The target is the catalytic subunit of a bacterial molybdopterin synthase.

Target sequence: MIQIAEMIQEIKSHPDFGKAGMVLAHNGVVRESSRDGRPVTGLTVHVNHGRLEELMAEYRSRAGIVEILIAIEEDKPLAVGDDVMAIVVAGDIRENVLATLEGLLNAVKAEVTSKTEHFTEGS

Starting minibinder sequence: GLTIRKVAPGVWVADVDAINSPNPADRNIPHRFIEYFYQDPDRLSDAEIEEELRAFIRRLYGNVD

The two are predicted to dock like this:
Amino acid sequence: MIQIAEMIQEIKSHPDFGKAGMVLAHNGVVRESSRDGRPVTGLTVHVNHGRLEELMAEYRSRAGIVEILIAIEEDKPLAVGDDVMAIVVAGDIRENVLATLEGLLNAVKAEVTSKTEHFTEGS
Amino acid sequence: GLTIRKVAPGVWVADVDAINSPNPADRNIPHRFIEYFYQDPDRLSDAEIEEELRAFIRRLYGNVD
Repeated sequence: MIQIAEMIQEIKSHPDFGKAGMVLAHNGVVRESSRDGRPVTGLTVHVNHGRLEELMAEYRSRAGIVEILIAIEEDKPLAVGDDVMAIVVAGDIRENVLATLEGLLNAVKAEVTSKTEHFTEGS
Repeated sequence: GLTIRKVAPGVWVADVDAINSPNPADRNIPHRFIEYFYQDPDRLSDAEIEEELRAFIRRLYGNVD
């Protein structure tokens, strides 16, 4: 289970955390929704791990970045209200942190994650 | 829907509800961002911090109103 507070504590223990001026945390949560008139009661997220490793290496090397942590609840059914994904970025100044999270989040959504929606039968 | 709040000194929260976003990928997952400042961010005022965070959110999600 994703816990943002634990991820923030992990990033604060990084040996270079003294260089960090800012930490930015992001998470997404499963929302109640519908498709074709059928209620979506949950979802399962699938992760392209090879692509994720490439992106993490790329984004961790950006100027001013101290560390990036990511957690994704993959390959399990998630219910409404469950966390889906969390990303935590620590870096020297706000400009570098915002740009890095913006780029990484967009790339992860486009290239790494996909989802399978679940429906109740006859409900 | 976008709300931005200063919840403590140096801590800001943005909650994005993009259920009406023209981008379908954003509609099914509400999003939260939390900023923690560990050093003074270039002497920005609270209004400047909020405006820049709002611009960042708009770059990610487009229209959030």

All structures and binding effects described here are computed predictions, and none has been measured.

The first variant carries A25W, at a binder loop position where alanine has no steady contact with the target. Compared with the reference, meaning the best design so far and at this point the starting one, predicted binding is essentially unchanged, and the substitution is not kept. The tryptophan lies against target V84, M85, K109, T113 and K115, with hydrogen bonds to T113 and, through the backbone, K115. These added contacts bring no evident advantage here.

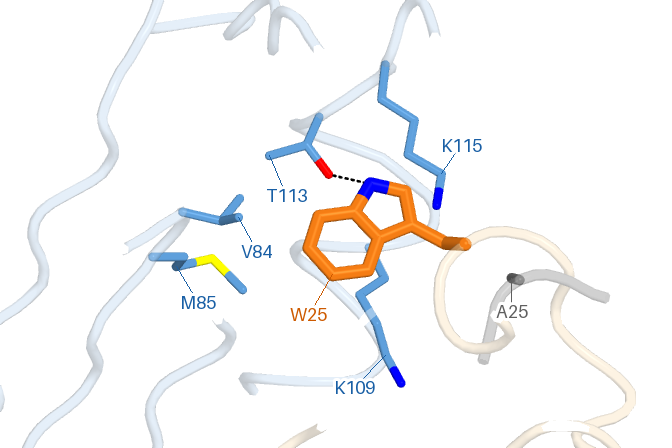
A25W beside target V84, M85, K109, T113 and K115, with the old side chain in gray, the new one in orange and target residues in blue. In every panel, a dashed line is a polar contact in that particular model; only those that persist from model to model count as bonds in the text.

E48D and R59V both alter the binder's helix, where E48 only grazes target R94 and R59 lies against target E102 in a salt bridge. The pair is predicted to diminish binding and is discarded. D48 has no steady target contact, while V59 still touches E102 but has no charge to pair with it. The lost salt bridge is a plausible cause, although the two substitutions are not separated.

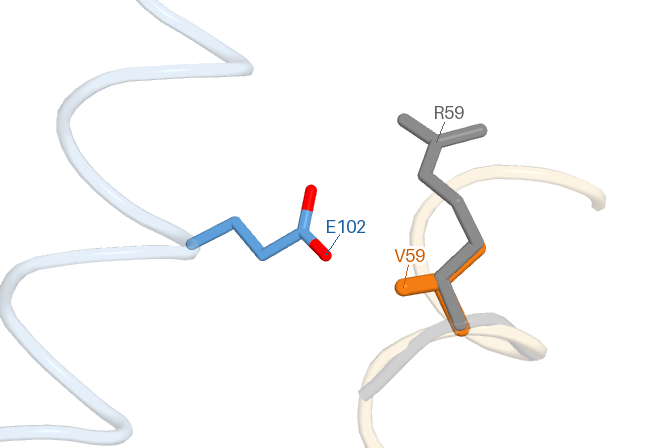
R59V with target E102.

The next variant combines D26Y, which replaces a loop aspartate paired with target K109, and R59Y, which replaces the partner of target E102. Predicted binding is greatly diminished, so the reference stands. Y26 rests on target L105 and K109 and hydrogen-bonds to N106, while Y59 touches and hydrogen-bonds to E102. The binder also shifts, and its F33 loses target H26 and L101. The new neutral contacts probably cannot compensate for two lost salt bridges and a disturbed fit.

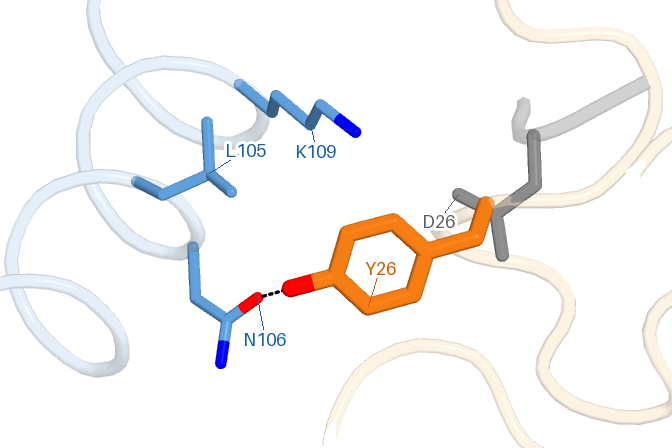
D26Y with target L105, N106 and K109.

N28E and I49E introduce two acids. In the reference, loop residue N28 makes a backbone hydrogen bond with target R31 and another hydrogen bond to target E117, and helix residue I49 has a backbone hydrogen bond to target R94. Together the substitutions are predicted to diminish binding, and neither is retained. E49 gains a salt bridge with R94, but E28 loses both hydrogen bonds and merely brushes target R31 and S33. Loosening of the loop may outweigh the new charge pair.

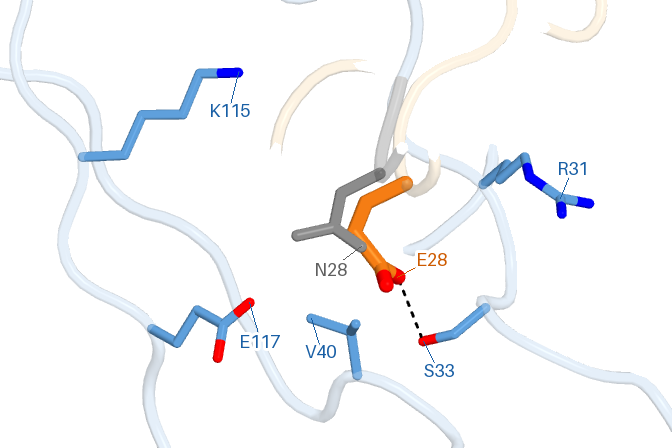
N28E with target R31, S33, V40, K115 and E117.

P30E falls in the binder's third strand, where proline pairs through its backbone with target V29 and lies against target R31. This substitution is predicted to boost binding, and the variant becomes the reference. Glutamate makes the same contacts, so they do not explain the gain. It may suit a strand better than proline, which lacks an amide hydrogen and restricts the backbone, and its charge may complement R31, although no salt bridge is seen.

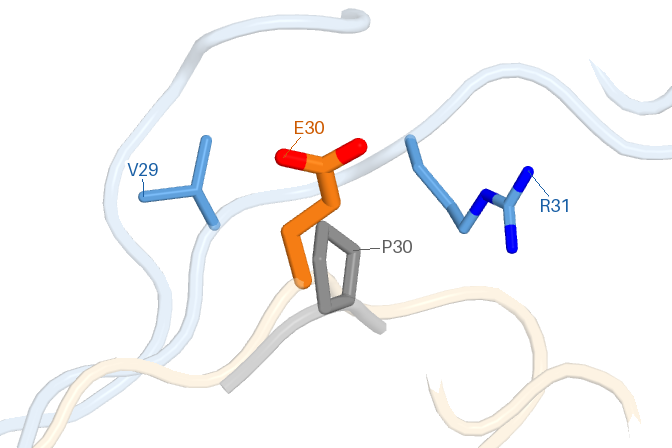
P30E with target V29 and R31.

Two helix residues change in E52I and F56A. E52 touches target R94 and forms a salt bridge with it, while F56 covers target L24, L98, L101 and E102. The prediction is diminished binding, and the variant is set aside. I52 still touches R94, without the salt bridge, and A56 hardly reaches L98 and E102. Binder H31 and R32 also lose contacts with target H26. Uncovering a largely hydrophobic patch and removing a charge pair could each contribute.

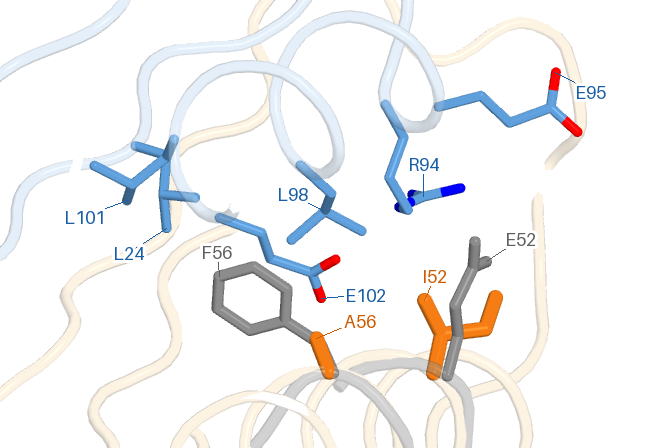
F56A and E52I with target L24, R94, E95, L98, L101 and E102.

A25W returns alongside I19K, another loop substitution. In the current reference, A25 has a backbone hydrogen bond to target K115, and I19 only skims target R31. The combination is predicted to boost binding, and both substitutions join P30E in the reference. K19 remains peripheral, whereas W25 keeps the backbone bond, lies against target M85, K109 and K115, and hydrogen-bonds to T113. That packing could help, but A25W alone made no difference in the starting design, so it cannot be given the credit.

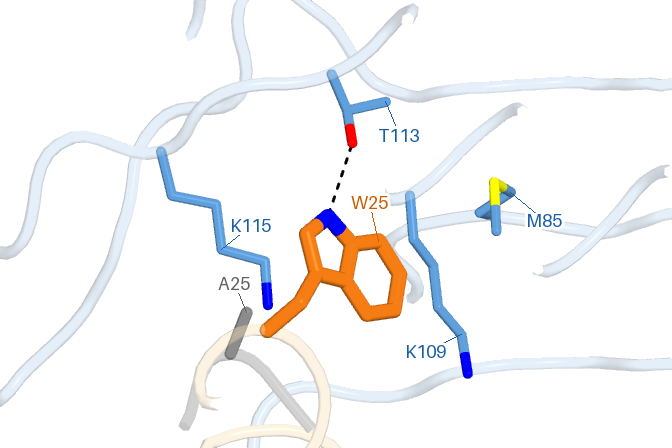
A25W with target M85, K109, T113 and K115.

H31S shortens a binder strand residue that hydrogen-bonds to target H26. Predicted binding stays about level, and histidine is retained. Serine makes only glancing contact with target H26 and N27, while elsewhere binder D17 gains a salt bridge with target R31 and binder W25 loses its bond to target T113. The histidine's hydrogen bond seems dispensable, or its loss is offset.

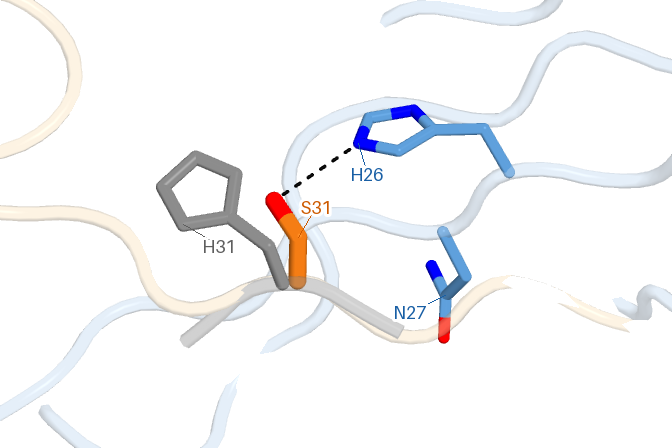
H31S with target H26 and N27.

W25E replaces the tryptophan lying on target M85, K109 and K115, and Q39H replaces a loop residue that touches target G21 and pairs with its backbone. No appreciable change in binding is predicted, and the reference holds. E25 keeps only the backbone bond to K115, H39 preserves the G21 contacts, and binder D17 again pairs with target R31. The tryptophan's packing thus appears not to be essential, though a negative charge near two target lysines might compensate.

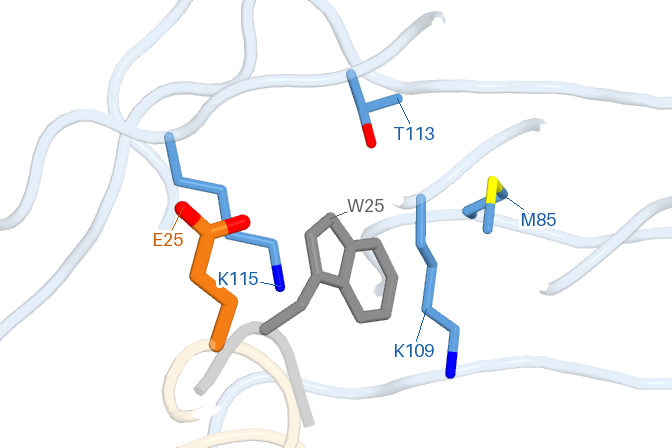
W25E with target M85, K109, T113 and K115.

K19P and Q39D alter two binder loops, one at the fringe of target R31 and the other bonded to the backbone of target G21. This variant is predicted to bind much as the reference does and is not adopted. P19 stays marginal, and D39 keeps the G21 contacts. Position 39 probably accepts both histidine and aspartate because its hydrogen bond uses the main chain, and lysine does not appear necessary at position 19.

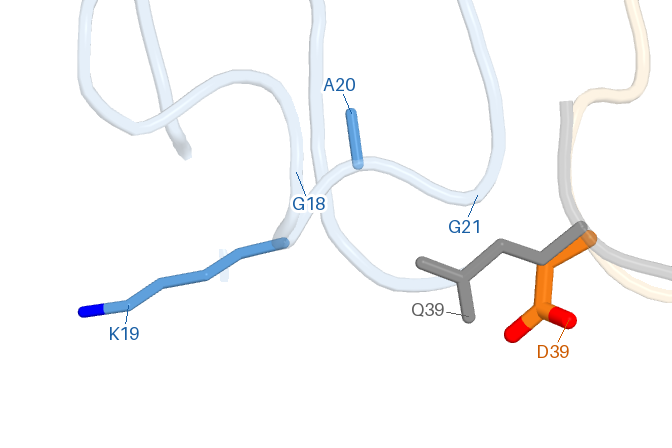
Q39D with target G18, K19, A20 and G21.

N28D acts on an asparagine that now touches target L43 and hydrogen-bonds to target K115 and E117, besides pairing with the backbone of target R31. The predicted effect on binding is negligible, so asparagine stays. Aspartate keeps the R31 and L43 contacts and forms a salt bridge with K115, but sits close to the negative E117. Attraction and repulsion may roughly cancel. Since this acid preserves the backbone bond, charge alone is unlikely to explain why glutamate lost it.

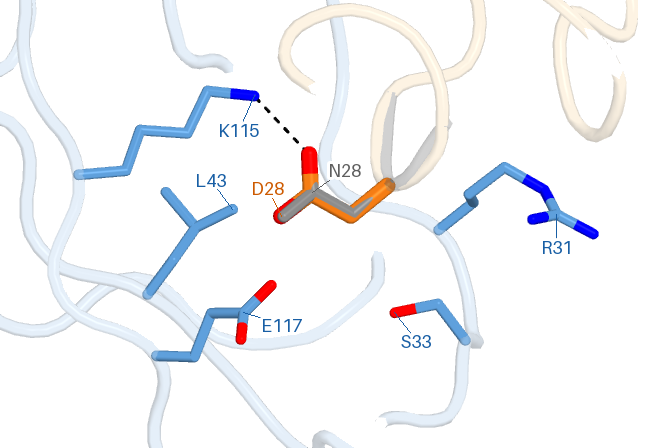
N28D with target R31, S33, L43, K115 and E117.

I49V trims a methyl group from the helix residue that has a backbone hydrogen bond to target R94. Binding is predicted to be about the same, and the substitution is not carried forward. Valine keeps the bond, as expected of a contact that does not depend on side-chain length.

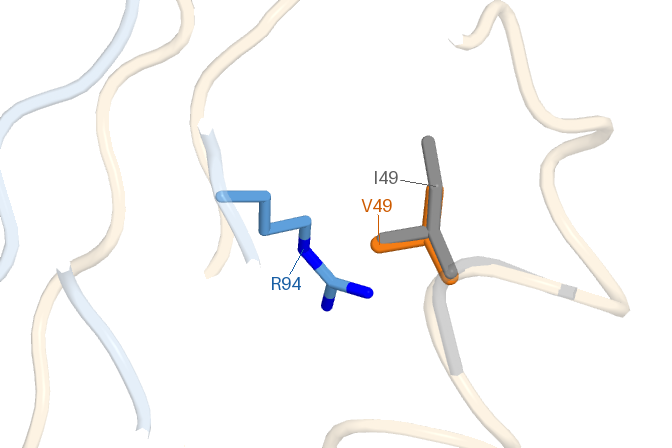
I49V with target R94.

At the neighbouring binder position, E48N removes the charge from a residue that scarcely meets target R94. It is predicted neither to boost nor to diminish binding, and E48 remains. Asparagine is just as peripheral. This tolerance suggests, without proving it, that R59V was the more costly half of the earlier pair with E48D.

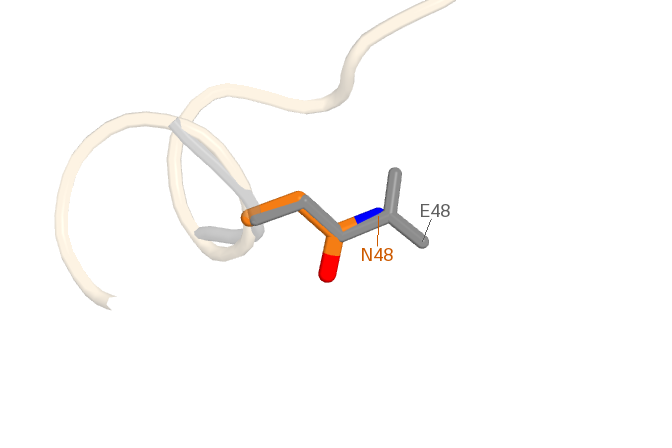
E48N, with no target residue close enough to be drawn.

E35R reverses the charge of a strand residue that touches target M22, L24 and R94 and forms a salt bridge with R94. It comes with R43P, at a loop position without steady target contact. A boost in binding is predicted, and both substitutions enter the reference. R35 keeps only the M22 contact and brings a positive charge close to R94, which P43 just brushes, so the direct contacts do not account for the gain. Elsewhere, binder L44 settles against target R94 and binder E52 against target L98. Proline may shape the loop favorably, but neither substitution is tested alone.

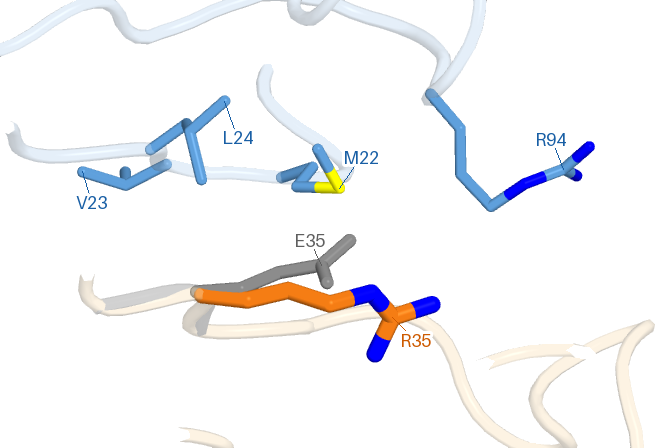
E35R with target M22, V23, L24 and R94.

N28H and I29L change adjacent binder residues. N28 contacts target R31, L43, K115 and E117, and I29, in the third strand, rests on target G28, V29, V84 and K115. Predicted binding hardly moves, leaving the reference in place. H28 keeps the R31 backbone bond, hydrogen-bonds to target S33 and E117 and touches L43 and K115, while L29 lies on target V29, V30 and V84. Binder W25 loses its hydrogen bonds but gains packing. The variant seems to exchange one set of contacts for a comparable one.

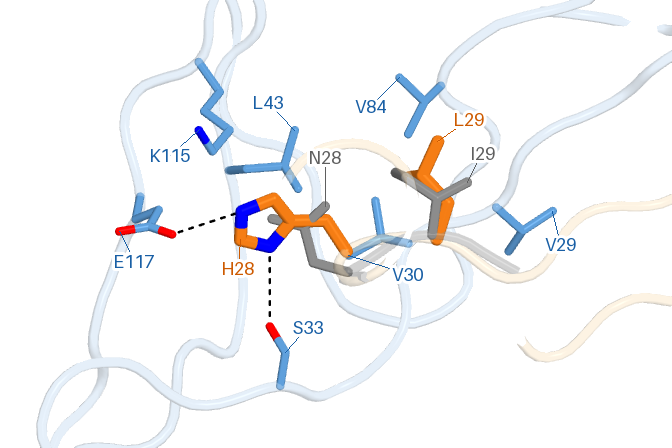
N28H and I29L with target V29, V30, S33, L43, V84, K115 and E117.

N28H is next paired with L60W, which enlarges a helix residue lying on target E102 and L105. These substitutions are predicted to diminish binding sharply and are dropped. H28 again bonds to target R31, S33 and E117. W60 extends to target L101 and N106 and hydrogen-bonds to N106, but binder F56 loses L101 and binder R59 no longer lies against E102. Because N28H was tolerated alongside I29L, the likelier cause is the bulky tryptophan displacing its neighbours.

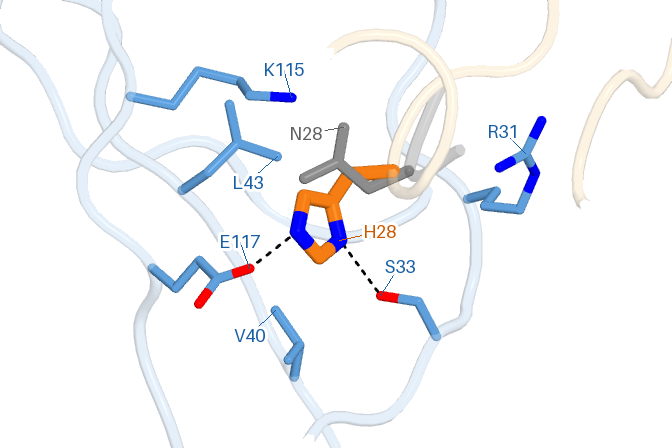
N28H with target R31, S33, V40, L43, K115 and E117.

Y38F removes the hydroxyl from a loop residue that lies on target F17, G21 and V23 and pairs with the G21 backbone. The variant is predicted to match the reference in binding, and tyrosine is kept. Phenylalanine preserves these contacts and also touches target K12 and M22. The ring and backbone probably do the work here, with little help from the hydroxyl.

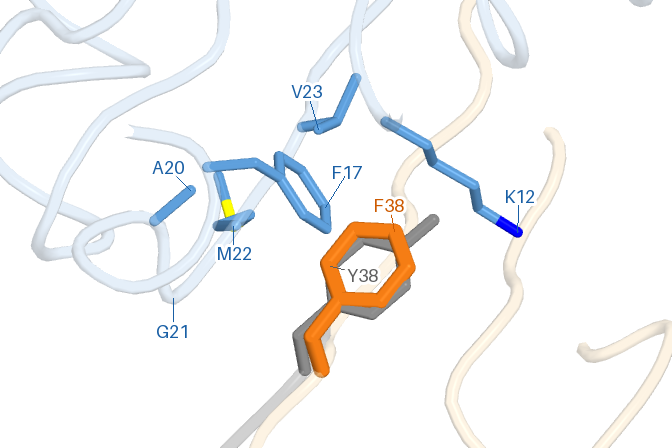
Y38F with target K12, F17, A20, G21, M22 and V23.

I34V shortens a binder strand residue whose backbone pairs with target A25. Predicted binding is effectively unaltered, and the reference is unchanged. Valine maintains the pairing, presumably because it is, like isoleucine, a β-branched residue well suited to a strand.

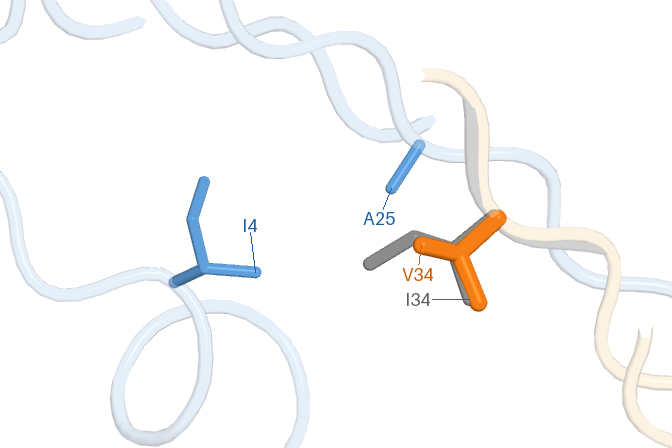
I34V with target I4 and A25.

D26W replaces the salt-bridge partner of target K109, and F37T replaces a strand residue that lies against target M22 and R94. Binding is predicted to diminish, and the variant is rejected. W26 rests on target L105 and K109 without a charge pair, and T37 only grazes target G21. Binder W25 also loses target M85 and its hydrogen bonds. Either substitution could be responsible, although both variants with an aromatic residue at position 26 fare poorly.

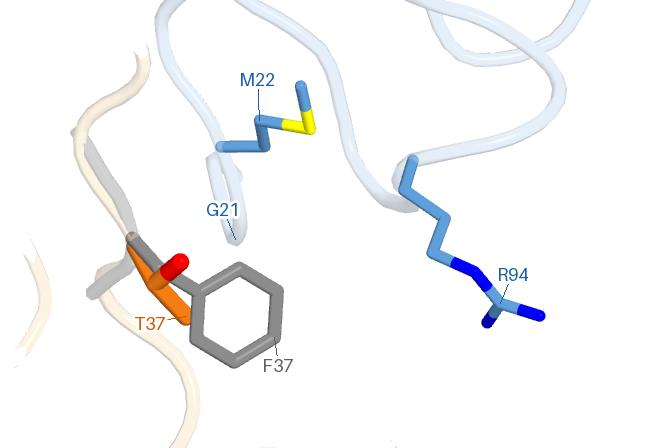
F37T with target G21, M22 and R94.

The best design overall is the reference carrying I19K, A25W, P30E, E35R and R43P. Its interface is modelled with confidence, and the five substitutions together are predicted to boost binding greatly over the starting design.

Final sequence: GLTIRKVAPGVWVADVDAKNSPNPWDRNIEHRFIRYFYQDPDPLSDAEIEEELRAFIRRLYGNVD

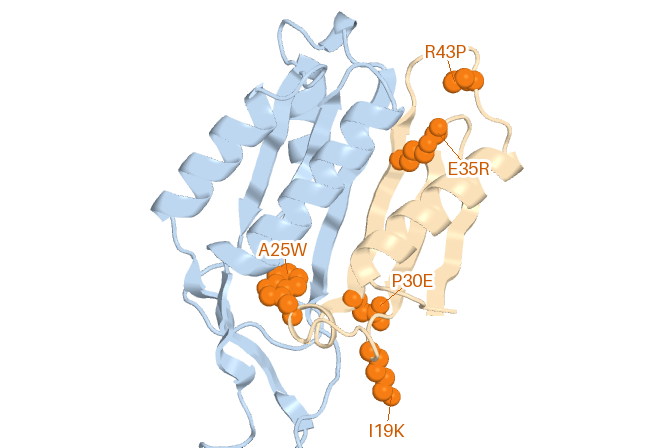
The final complex, with the target in pale blue, the binder in pale orange and the side chains that differ from the start as orange spheres.

The predictions favor a binder that lays a strand along the target's own, with binder positions 28, 30, 32, 34, 36 and 38 pairing through the backbone with target R31, V29, N27, A25, V23 and G21. Glutamate is preferred to proline at position 30, the only gain traced to a single substitution. Nonpolar side chains support this pairing: binder F33, F56 and L60 cover the target patch of L24, L98, L101 and L105, while binder Y36, F37 and Y38 lie on target I8, F17, M22 and V23. The results favor keeping large rings at 37 and 56 and a leucine-sized residue at 60, although each was altered only alongside another substitution.

With the same caveat, the predictions favor keeping three salt bridges, from binder D26, E52 and R59 to target K109, R94 and E102, respectively. Position 28 suits a polar residue that preserves the backbone bond, such as asparagine, aspartate or histidine. R35 and P43 are favored as a pair, despite the salt bridge they give up, and binder positions 19, 25, 31, 39 and 48 appear permissive. The changes to avoid are those found in variants with diminished predicted binding: aromatics at 26, glutamates at 28 and 49 together, uncharged residues at 52 or 59, small side chains at 37 or 56, and tryptophan at 60.